Engineer: The target is a GIY-YIG domain-containing protein from Eubacteriales: MKNYTYMVECSDGSLYTGWTNDIQKRMKAHNQGKGAKYTKSRLPVKLVYAEEHKTRQEAMQREYAIKQLTRVEKLKLISDLKERIHNDEVAGTSCHNK

The starting design is an 87-residue minibinder: GEKEIKKELMKMINDKFDEAEAEAKKEGKLPAKEDYYLAFKELAKTPEFKKVANKDPKAKKLRQAIVDSKDMDSLSTAATFFVMYLQ

Co-folded model of the target and the binder:
């Protein structure tokens, strides 16, 4: 089973951190105003970061850890992921889903 | 021992999470993280979970924090700390 820790960028530029076992359905729920109180007032949201975990517990723990980071540290996670995706597209190699 | 108690609690939590996923699937839904935290709170209130958690002083306190939570923020934090302790 796939478990994800993720971040979305909200309409006000803020970052929201969560975890889910289905990224695509979760993004749909957020943008329908059914995701979370924080994001409901800051639509639309855009997925900007995701990492896969083997267990729900690992995804929960990682979500808490990411929430403790500064905005600068969160942005570094996002930029590092973007670099990995760009490199995989150039090399023709698949990376983890976003 | 403490290790056996932790394993038993983690199994109970995973079984409860599996139930929440199955219930959501019957309704054509995806469980949100909040559904897992609410399921954990439901489990934490059961006599069976309480009996096992009470064998470990730290698990006893962590269970009480879940049971006593008053909003989703406090519940999610308490649930996460409990899971971190069990790992």
């Amino acid at each position: 089973m796939k478990n994800y820790t993720y971040m979305v960028e909200c309409s006000d530029g803020s970052l929201y951190t969560g975890w889910t076992n289905d990224i695509q359905k979760r993004m749909k729920a957020h943008n329908q105003g059914k995701g979370a109180k924080y994001t409901k007032s800051r639509l639309p949201v855009k997925l900007v970061y995701a990492e896969e975990h083997k267990t729900r517990q690992e995804a929960m723990q990682r979500e808490y850890a990411i929430k403790q980071l500064t905005r600068v540290e969160k942005l570094k996670l996002i930029s590092d992921l973007k670099e990995r995706i760009h490199n995989d597209e150039v090399a023709g190699t698949s990376c983890h889903n976003k | 021992g403490e290790k056996e108690i932790k394993k038993e609690l983690m199994k109970m939590i995973n079984d409860k999470f599996d139930e929440a996923e199955a219930e959501a699937k019957k309704e054509g839904k995806l469980p949100a993280k909040e559904d897992y935290y609410l399921a954990f709170k439901e489990l934490a209130k059961t006599p069976e979970f309480k009996k096992v958690a009470n064998k470990d002083p730290k698990a006893k306190k962590l269970r009480q924090a879940i049971v006593d939570s008053k909003d989703m923020d406090s519940l999610s934090t308490a649930a996460t700390f409990f899971v971190m302790y069990l790992q």

How does it sit?

Analyst: All structures and binding outcomes here are computed, not measured. The binder's first helix lies against target Arg56, Gln57 and Met60. Its second helix meets target Trp19 and Glu63, and the preceding loop reaches target Asp22 and Lys25. Its fifth helix covers target Gln57, Gln61 and Tyr64.

Engineer: The first trial pairs Leu30→Glu with Lys33→Ile. The leucine rests on target Asp22 and Lys25; the lysine meets target Tyr16, Trp19 and Glu63. Sum up the predicted effect on binding.

Analyst: A steep decline. No reliable pose emerges, so contacts cannot explain it, and neither change can be blamed alone.

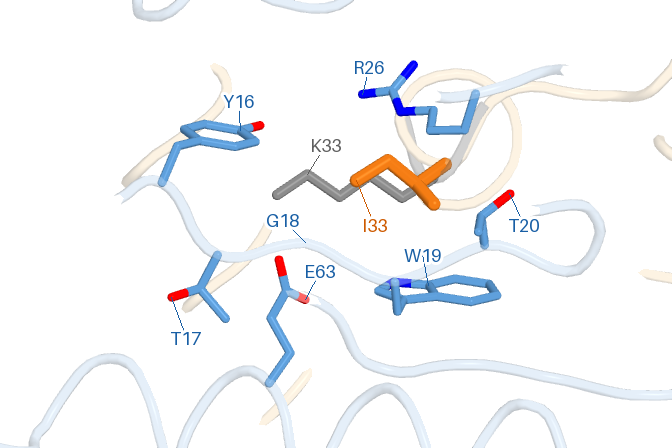
Lys33→Ile near target Tyr16, Trp19 and Glu63, with the old side chain gray, the new one orange and target residues blue. Each close-up shows one of several predicted models, with close polar atoms joined by dashes; only those that persist from model to model count as bonds in the text.

Engineer: Next come Glu34→Asp, where the glutamate grazes target Tyr16, and Phe81→Asp, where the ring leans on target Tyr64. Do they raise predicted binding?

Analyst: They don't; they lower it greatly, and the binder's placement becomes uncertain. A charge may be a poor substitute for an aromatic contact, but the changes aren't separated.

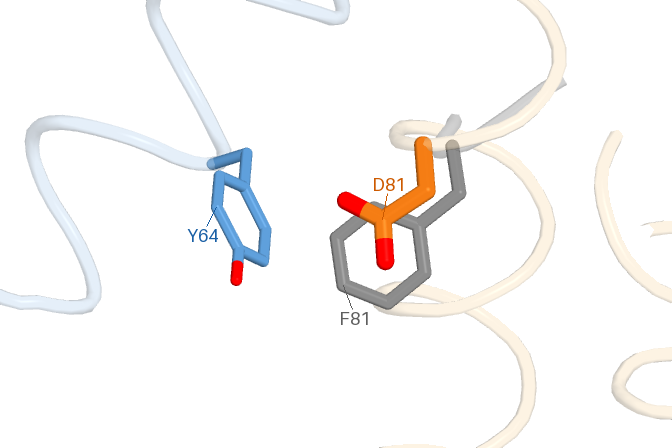
Phe81→Asp beside target Tyr64.

Engineer: Binder Ala32, in the loop, brushes target Arg26, while binder Ala53, in the third helix, has no lasting target contact. Is binding lost with Ala32→Gly and Ala53→Val?

Analyst: No, predicted binding is gained, and both enter the baseline. Neither adds a contact itself. Binder Leu30 now reaches target Arg26 and binder Thr77 meets target Tyr64, though some hydrogen bonds disappear. Glycine may let the loop resettle, but either change could be responsible.

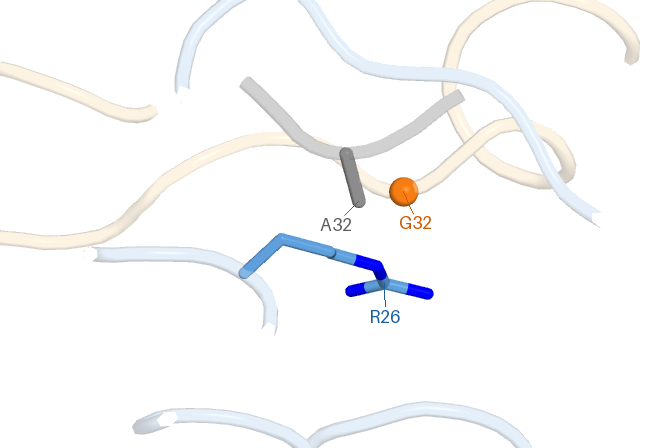
Ala32→Gly beside target Arg26.

Engineer: Binder Lys33 now touches target Trp19, bonds to target Thr17's backbone and forms a salt bridge with target Glu63, near target Lys67. Describe the predicted consequence of Lys33→Ser.

Analyst: Improvement. Serine joins the baseline, keeping the Trp19 contact and hydrogen-bonding to Glu63. It probably satisfies that acid without placing a positive charge beside Lys67.

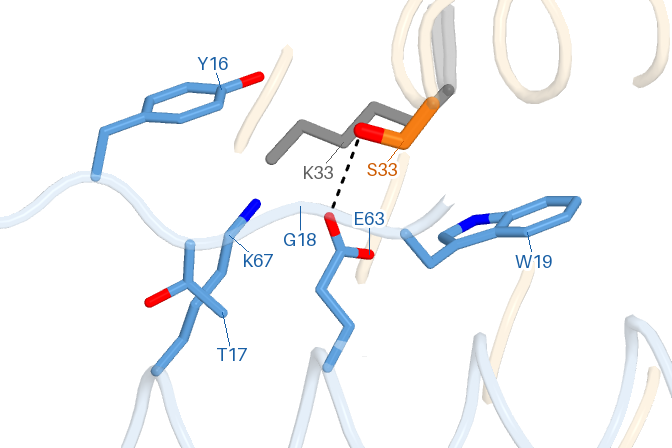
Lys33→Ser among target Trp19, Glu63 and Lys67.

Engineer: Binder Asp18, in the first helix, forms a salt bridge with target Arg56. Say whether Asp18→Leu raises binding.

Analyst: It doesn't; predicted binding falls sharply. Leucine finds no stable partner, binder Asn14 loses its hydrogen bonds to Arg56, and binder Phe17 leaves target Met60. The cost may reflect this wider loosening of the helix's grip.

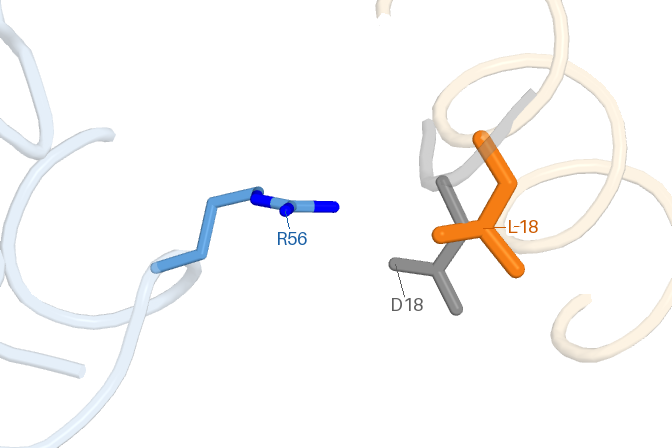
Asp18→Leu beside target Arg56.

Engineer: Binder Leu30 lies against target Asp22, Lys25 and Arg26. Is binding lost with Leu30→Asn?

Analyst: No, a gain is predicted, and this becomes the baseline. Asparagine hydrogen-bonds to target Thr20, Asn21 and the Asp22 backbone, while its own backbone bonds to Arg26. Binder Ser33 also gains a backbone-to-backbone bond with target Trp19. An amide, able to donate and accept hydrogen bonds, seems to suit this polar patch.

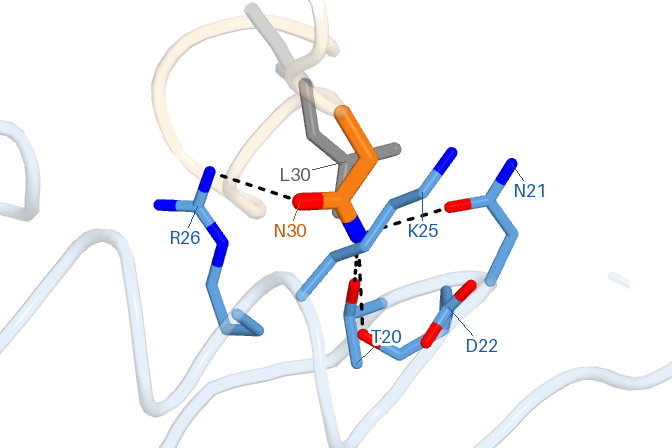
Leu30→Asn among target Thr20, Asn21, Asp22, Lys25 and Arg26.

Engineer: Binder Tyr36, in the second helix, sits against target Trp19. Give a brief verdict on Tyr36→Val.

Analyst: A large predicted decline. Valine still touches Trp19, but binder Asn30 loses its bonds to target Asp22 and Arg26. The bigger ring may brace the neighboring loop.

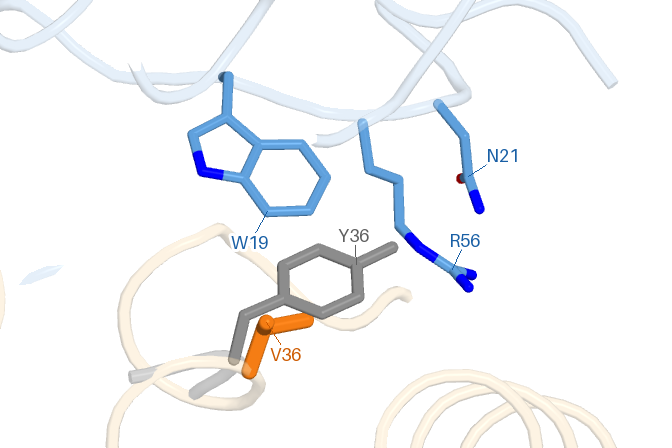
Tyr36→Val near target Trp19, Asn21 and Arg56.

Engineer: Binder Met10, in the first helix, contacts target Gln57. Does Met10→Ala raise binding?

Analyst: It doesn't; predicted binding is flat, so methionine stays. Alanine gives up the contact, which apparently contributes little.

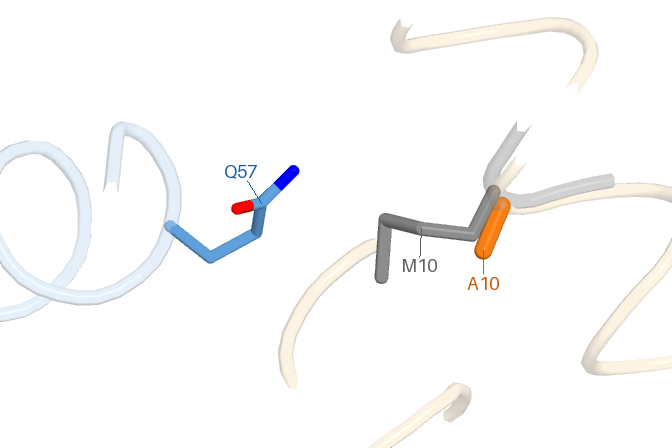
Met10→Ala beside target Gln57.

Engineer: Binder Glu34 hydrogen-bonds to target Tyr16, and binder Met84 rests on target Gln61. Is binding lost with Glu34→Phe plus Met84→Thr?

Analyst: Yes, predicted binding declines heavily. Phenylalanine trades the Tyr16 bond for contact with target Arg26, Gly35 and Ala36, and threonine still meets Gln61. Elsewhere, hydrogen bonds to target Thr20, Asn21 and Arg56 are lost. The added packing may not repay those losses, though each change's share is unknown.

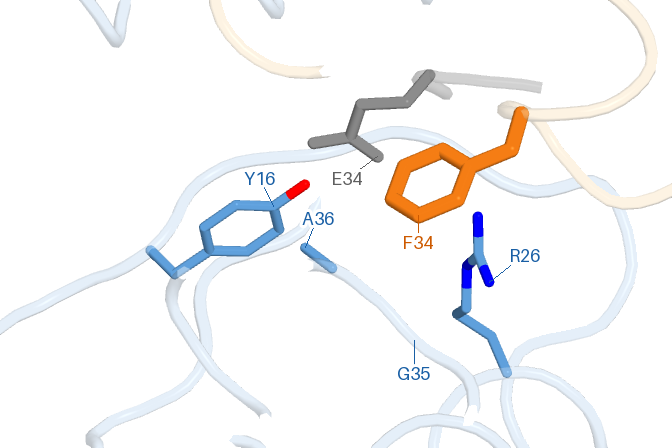
Glu34→Phe among target Tyr16, Arg26, Gly35 and Ala36.

Engineer: Gln87, at the binder's tail, hydrogen-bonds to target Gln61. What is the predicted effect of Gln87→Asp?

Analyst: Negligible. Aspartate only skims Gln61, suggesting that bond is dispensable. The baseline stands.

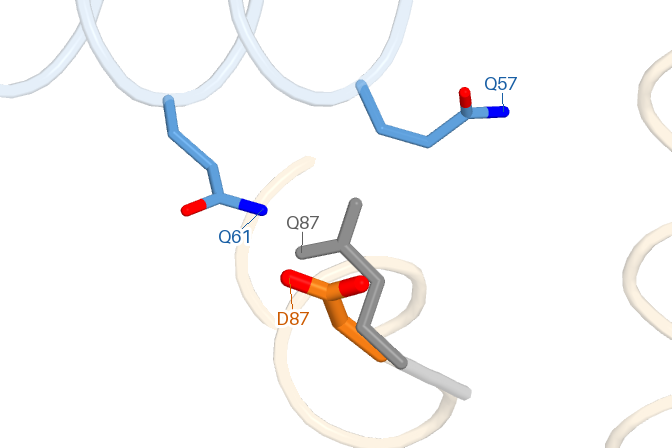
Gln87→Asp near target Gln57 and Gln61.

Engineer: Binder Phe17 covers target Arg56 and Met60, and binder Val83 touches target Gln57 and Met60. Say whether Phe17→Ile with Val83→Met raises binding.

Analyst: It doesn't; modelled binding is far weaker. Methionine keeps valine's partners, but isoleucine misses Met60. Binder Glu21 loses its salt bridge to Arg56, and binder Asn30 its bonds to target Thr20 and Asn21. Either the lost ring or the longer side chain could shift the binder.

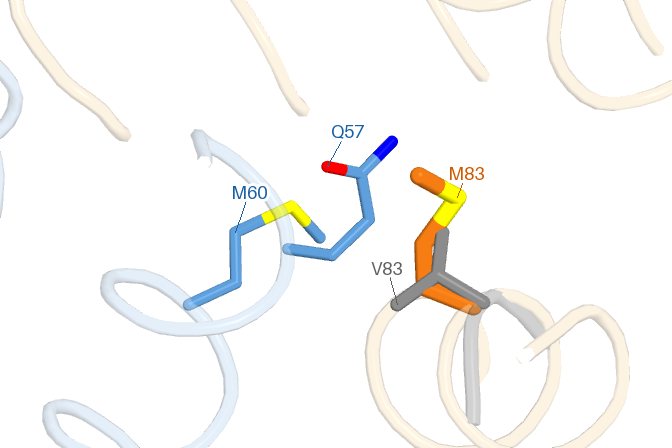
Val83→Met beside target Gln57 and Met60.

Engineer: Binder Asn30 bonds to target Thr20, Asn21, Asp22 and Arg26. Is binding lost with Asn30→Tyr?

Analyst: Yes, predicted binding declines. Tyrosine keeps the Asn21 and Arg26 bonds but not those to Thr20 and Asp22, and binder Asn14 loses its bonds to target Arg56. The ring probably fits this patch less precisely than the compact amide.

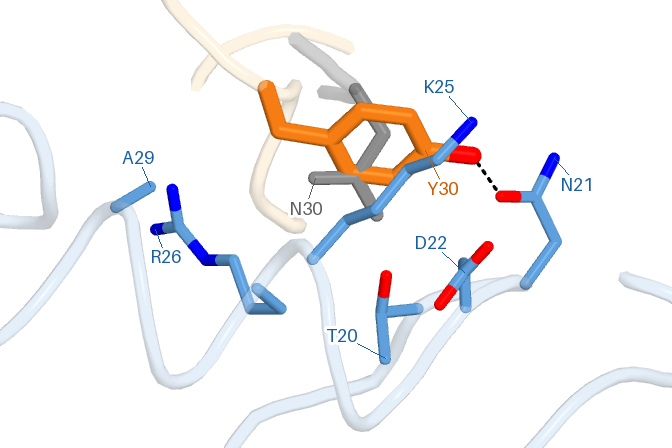
Asn30→Tyr among target Thr20, Asn21, Asp22, Lys25 and Arg26.

Engineer: Binder Ser74, in the fifth helix, has no persistent target contact. What is the predicted consequence of Ser74→Thr, briefly?

Analyst: Essentially none. Threonine also stays clear of the target, which likely explains it, and serine is retained.

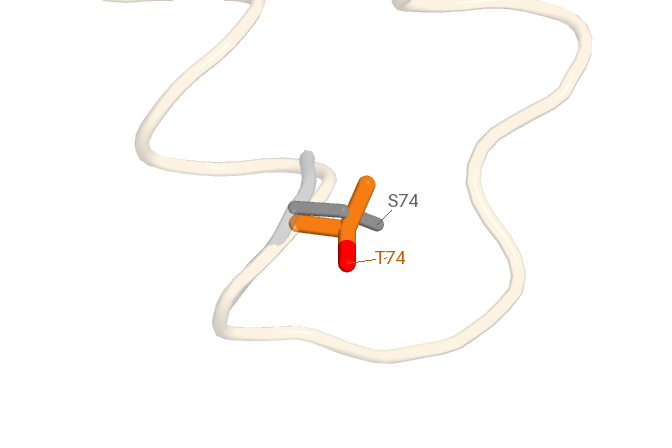
Ser74→Thr, with no target residue close enough to draw.

Engineer: Binder Ser33 bonds to target Glu63 and the backbone of target Trp19. Does Ser33→His raise binding?

Analyst: It doesn't; it lowers predicted binding. Histidine keeps a Glu63 bond and presses against target Tyr16, Gly18 and Trp19, but the backbone pairing disappears. Its bulk may hold the main chains apart.

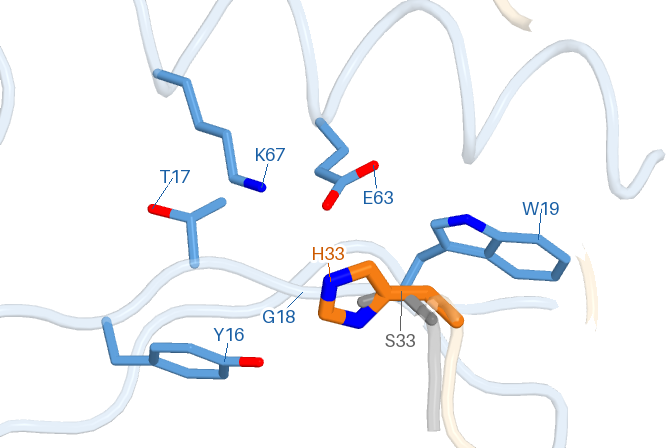
Ser33→His among target Tyr16, Gly18, Trp19 and Glu63.

Engineer: Is binding lost with Val83→Ala, where the binder's fifth helix meets target Gln57 and Met60?

Analyst: No, it's predicted to be preserved. Alanine reaches both residues, so a small side chain seems sufficient. The baseline keeps valine.

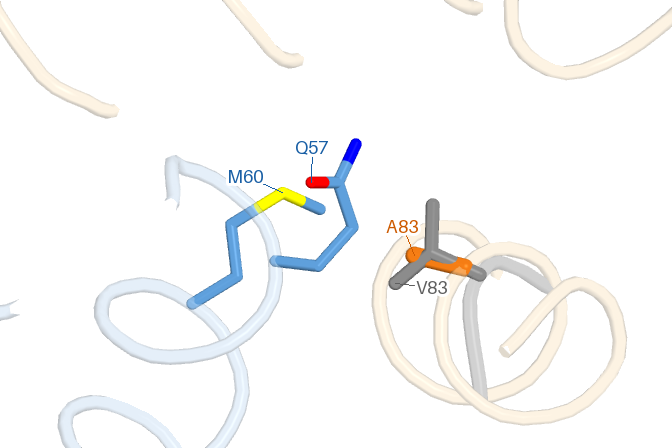
Val83→Ala beside target Gln57 and Met60.

Engineer: Binder Phe81 leans on target Tyr64. Describe the predicted effect of Phe81→Tyr.

Analyst: Neutral. Tyrosine keeps the contact and adds a hydrogen bond to Tyr64, perhaps worth little more than one to water. The change isn't carried forward.

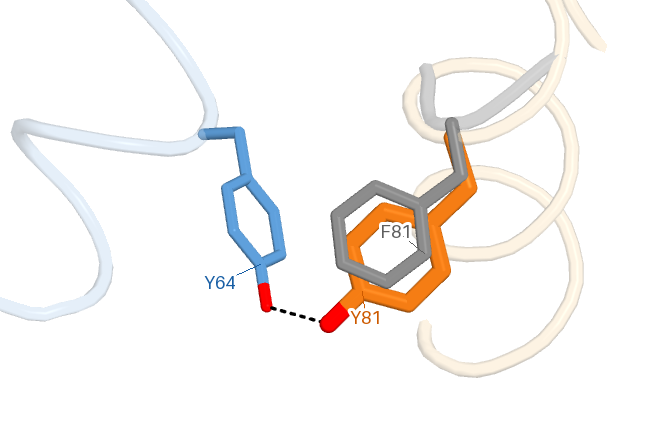
Phe81→Tyr beside target Tyr64.

Engineer: Another trial combines Asn30→Tyr with Tyr37→Ile. The asparagine bonds around target Thr20 and Asn21; binder Tyr37 hydrogen-bonds to target Trp19 and Glu63 and lies on target Met60. Does the pair raise binding?

Analyst: It doesn't; predicted binding drops steeply. Position 30 again sheds bonds, isoleucine merely grazes Met60, and binder Ser33 loses its backbone pairing. Since Asn30→Tyr alone costs less, losing Tyr37 probably adds to the damage.

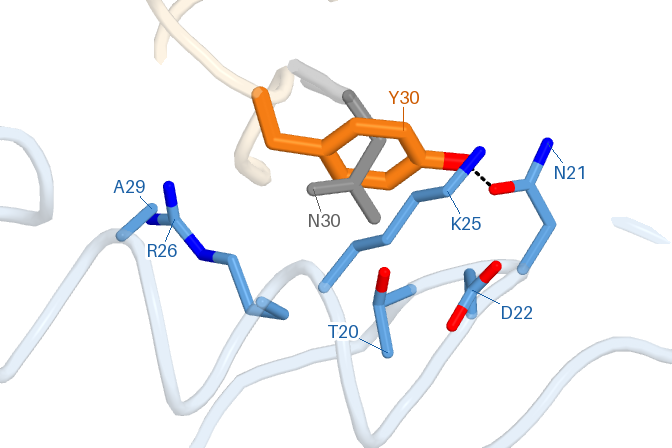
Asn30→Tyr near target Thr20, Asn21, Asp22, Lys25 and Arg26.

Engineer: Is binding lost with Asp18→Met, which replaces an acid paired with target Arg56?

Analyst: No, predicted binding holds, and the baseline is unchanged. Methionine hardly reaches Arg56, and binder Asn14 loses its bonds there, as with leucine. Those losses alone therefore can't explain leucine's result. One possibly relevant difference is that binder Phe17 stays on target Met60 here.

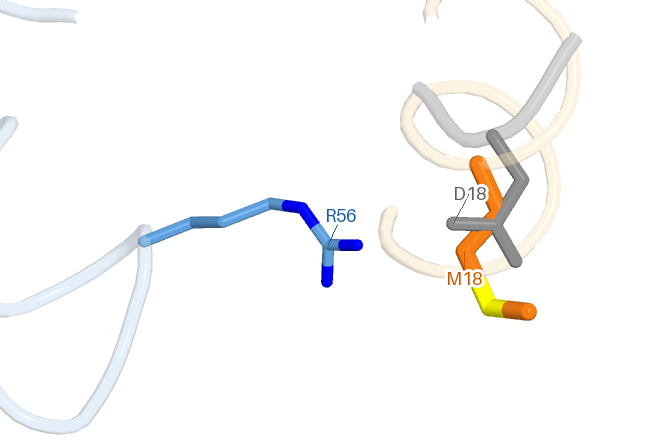
Asp18→Met beside target Arg56.

Engineer: Which design comes out best overall?

Analyst: The one carrying Leu30→Asn, Ala32→Gly, Lys33→Ser and Ala53→Val. It has a confidently modelled interface and is predicted to bind far better than the start.

Its sequence is: GEKEIKKELMKMINDKFDEAEAEAKKEGKNPGSEDYYLAFKELAKTPEFKKVVNKDPKAKKLRQAIVDSKDMDSLSTAATFFVMYLQ

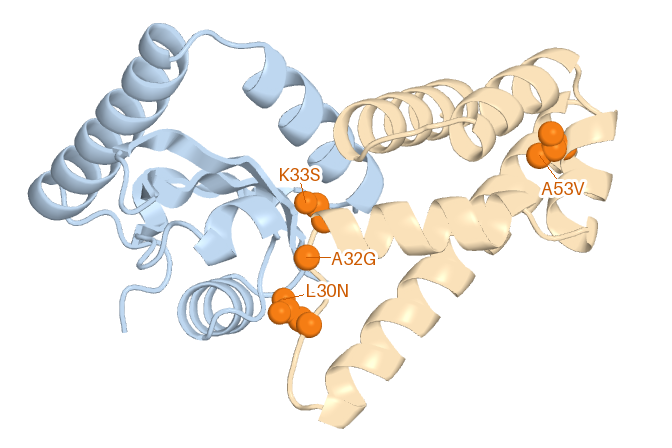
The whole final complex, with the target pale blue, the binder pale orange and side chains that differ from the start as orange spheres.

Engineer: What does this target want from a binder?

Analyst: The predictions favor compact polar residues at binder positions 30 and 33: asparagine to bond along target Thr20 to Asp22, and serine to engage target Glu63 while pairing with target Trp19's backbone. They favor tyrosine at binder position 36, against Trp19, and probably at 37, bridging target Trp19, Met60 and Glu63.

Less certainly, because the losses come from paired changes, they favor keeping binder Phe17 on target Arg56 and Met60, binder Glu34 by target Tyr16, and an aromatic ring at binder position 81 on target Tyr64. Binder positions 10, 74, 83 and 87 tolerate the single changes tried.

They disfavor bulky side chains at binder positions 30 and 33, a positive charge near target Lys67, and small branched replacements for the interface tyrosines. Leucine at binder position 18 is also best avoided, although the salt bridge there appears dispensable.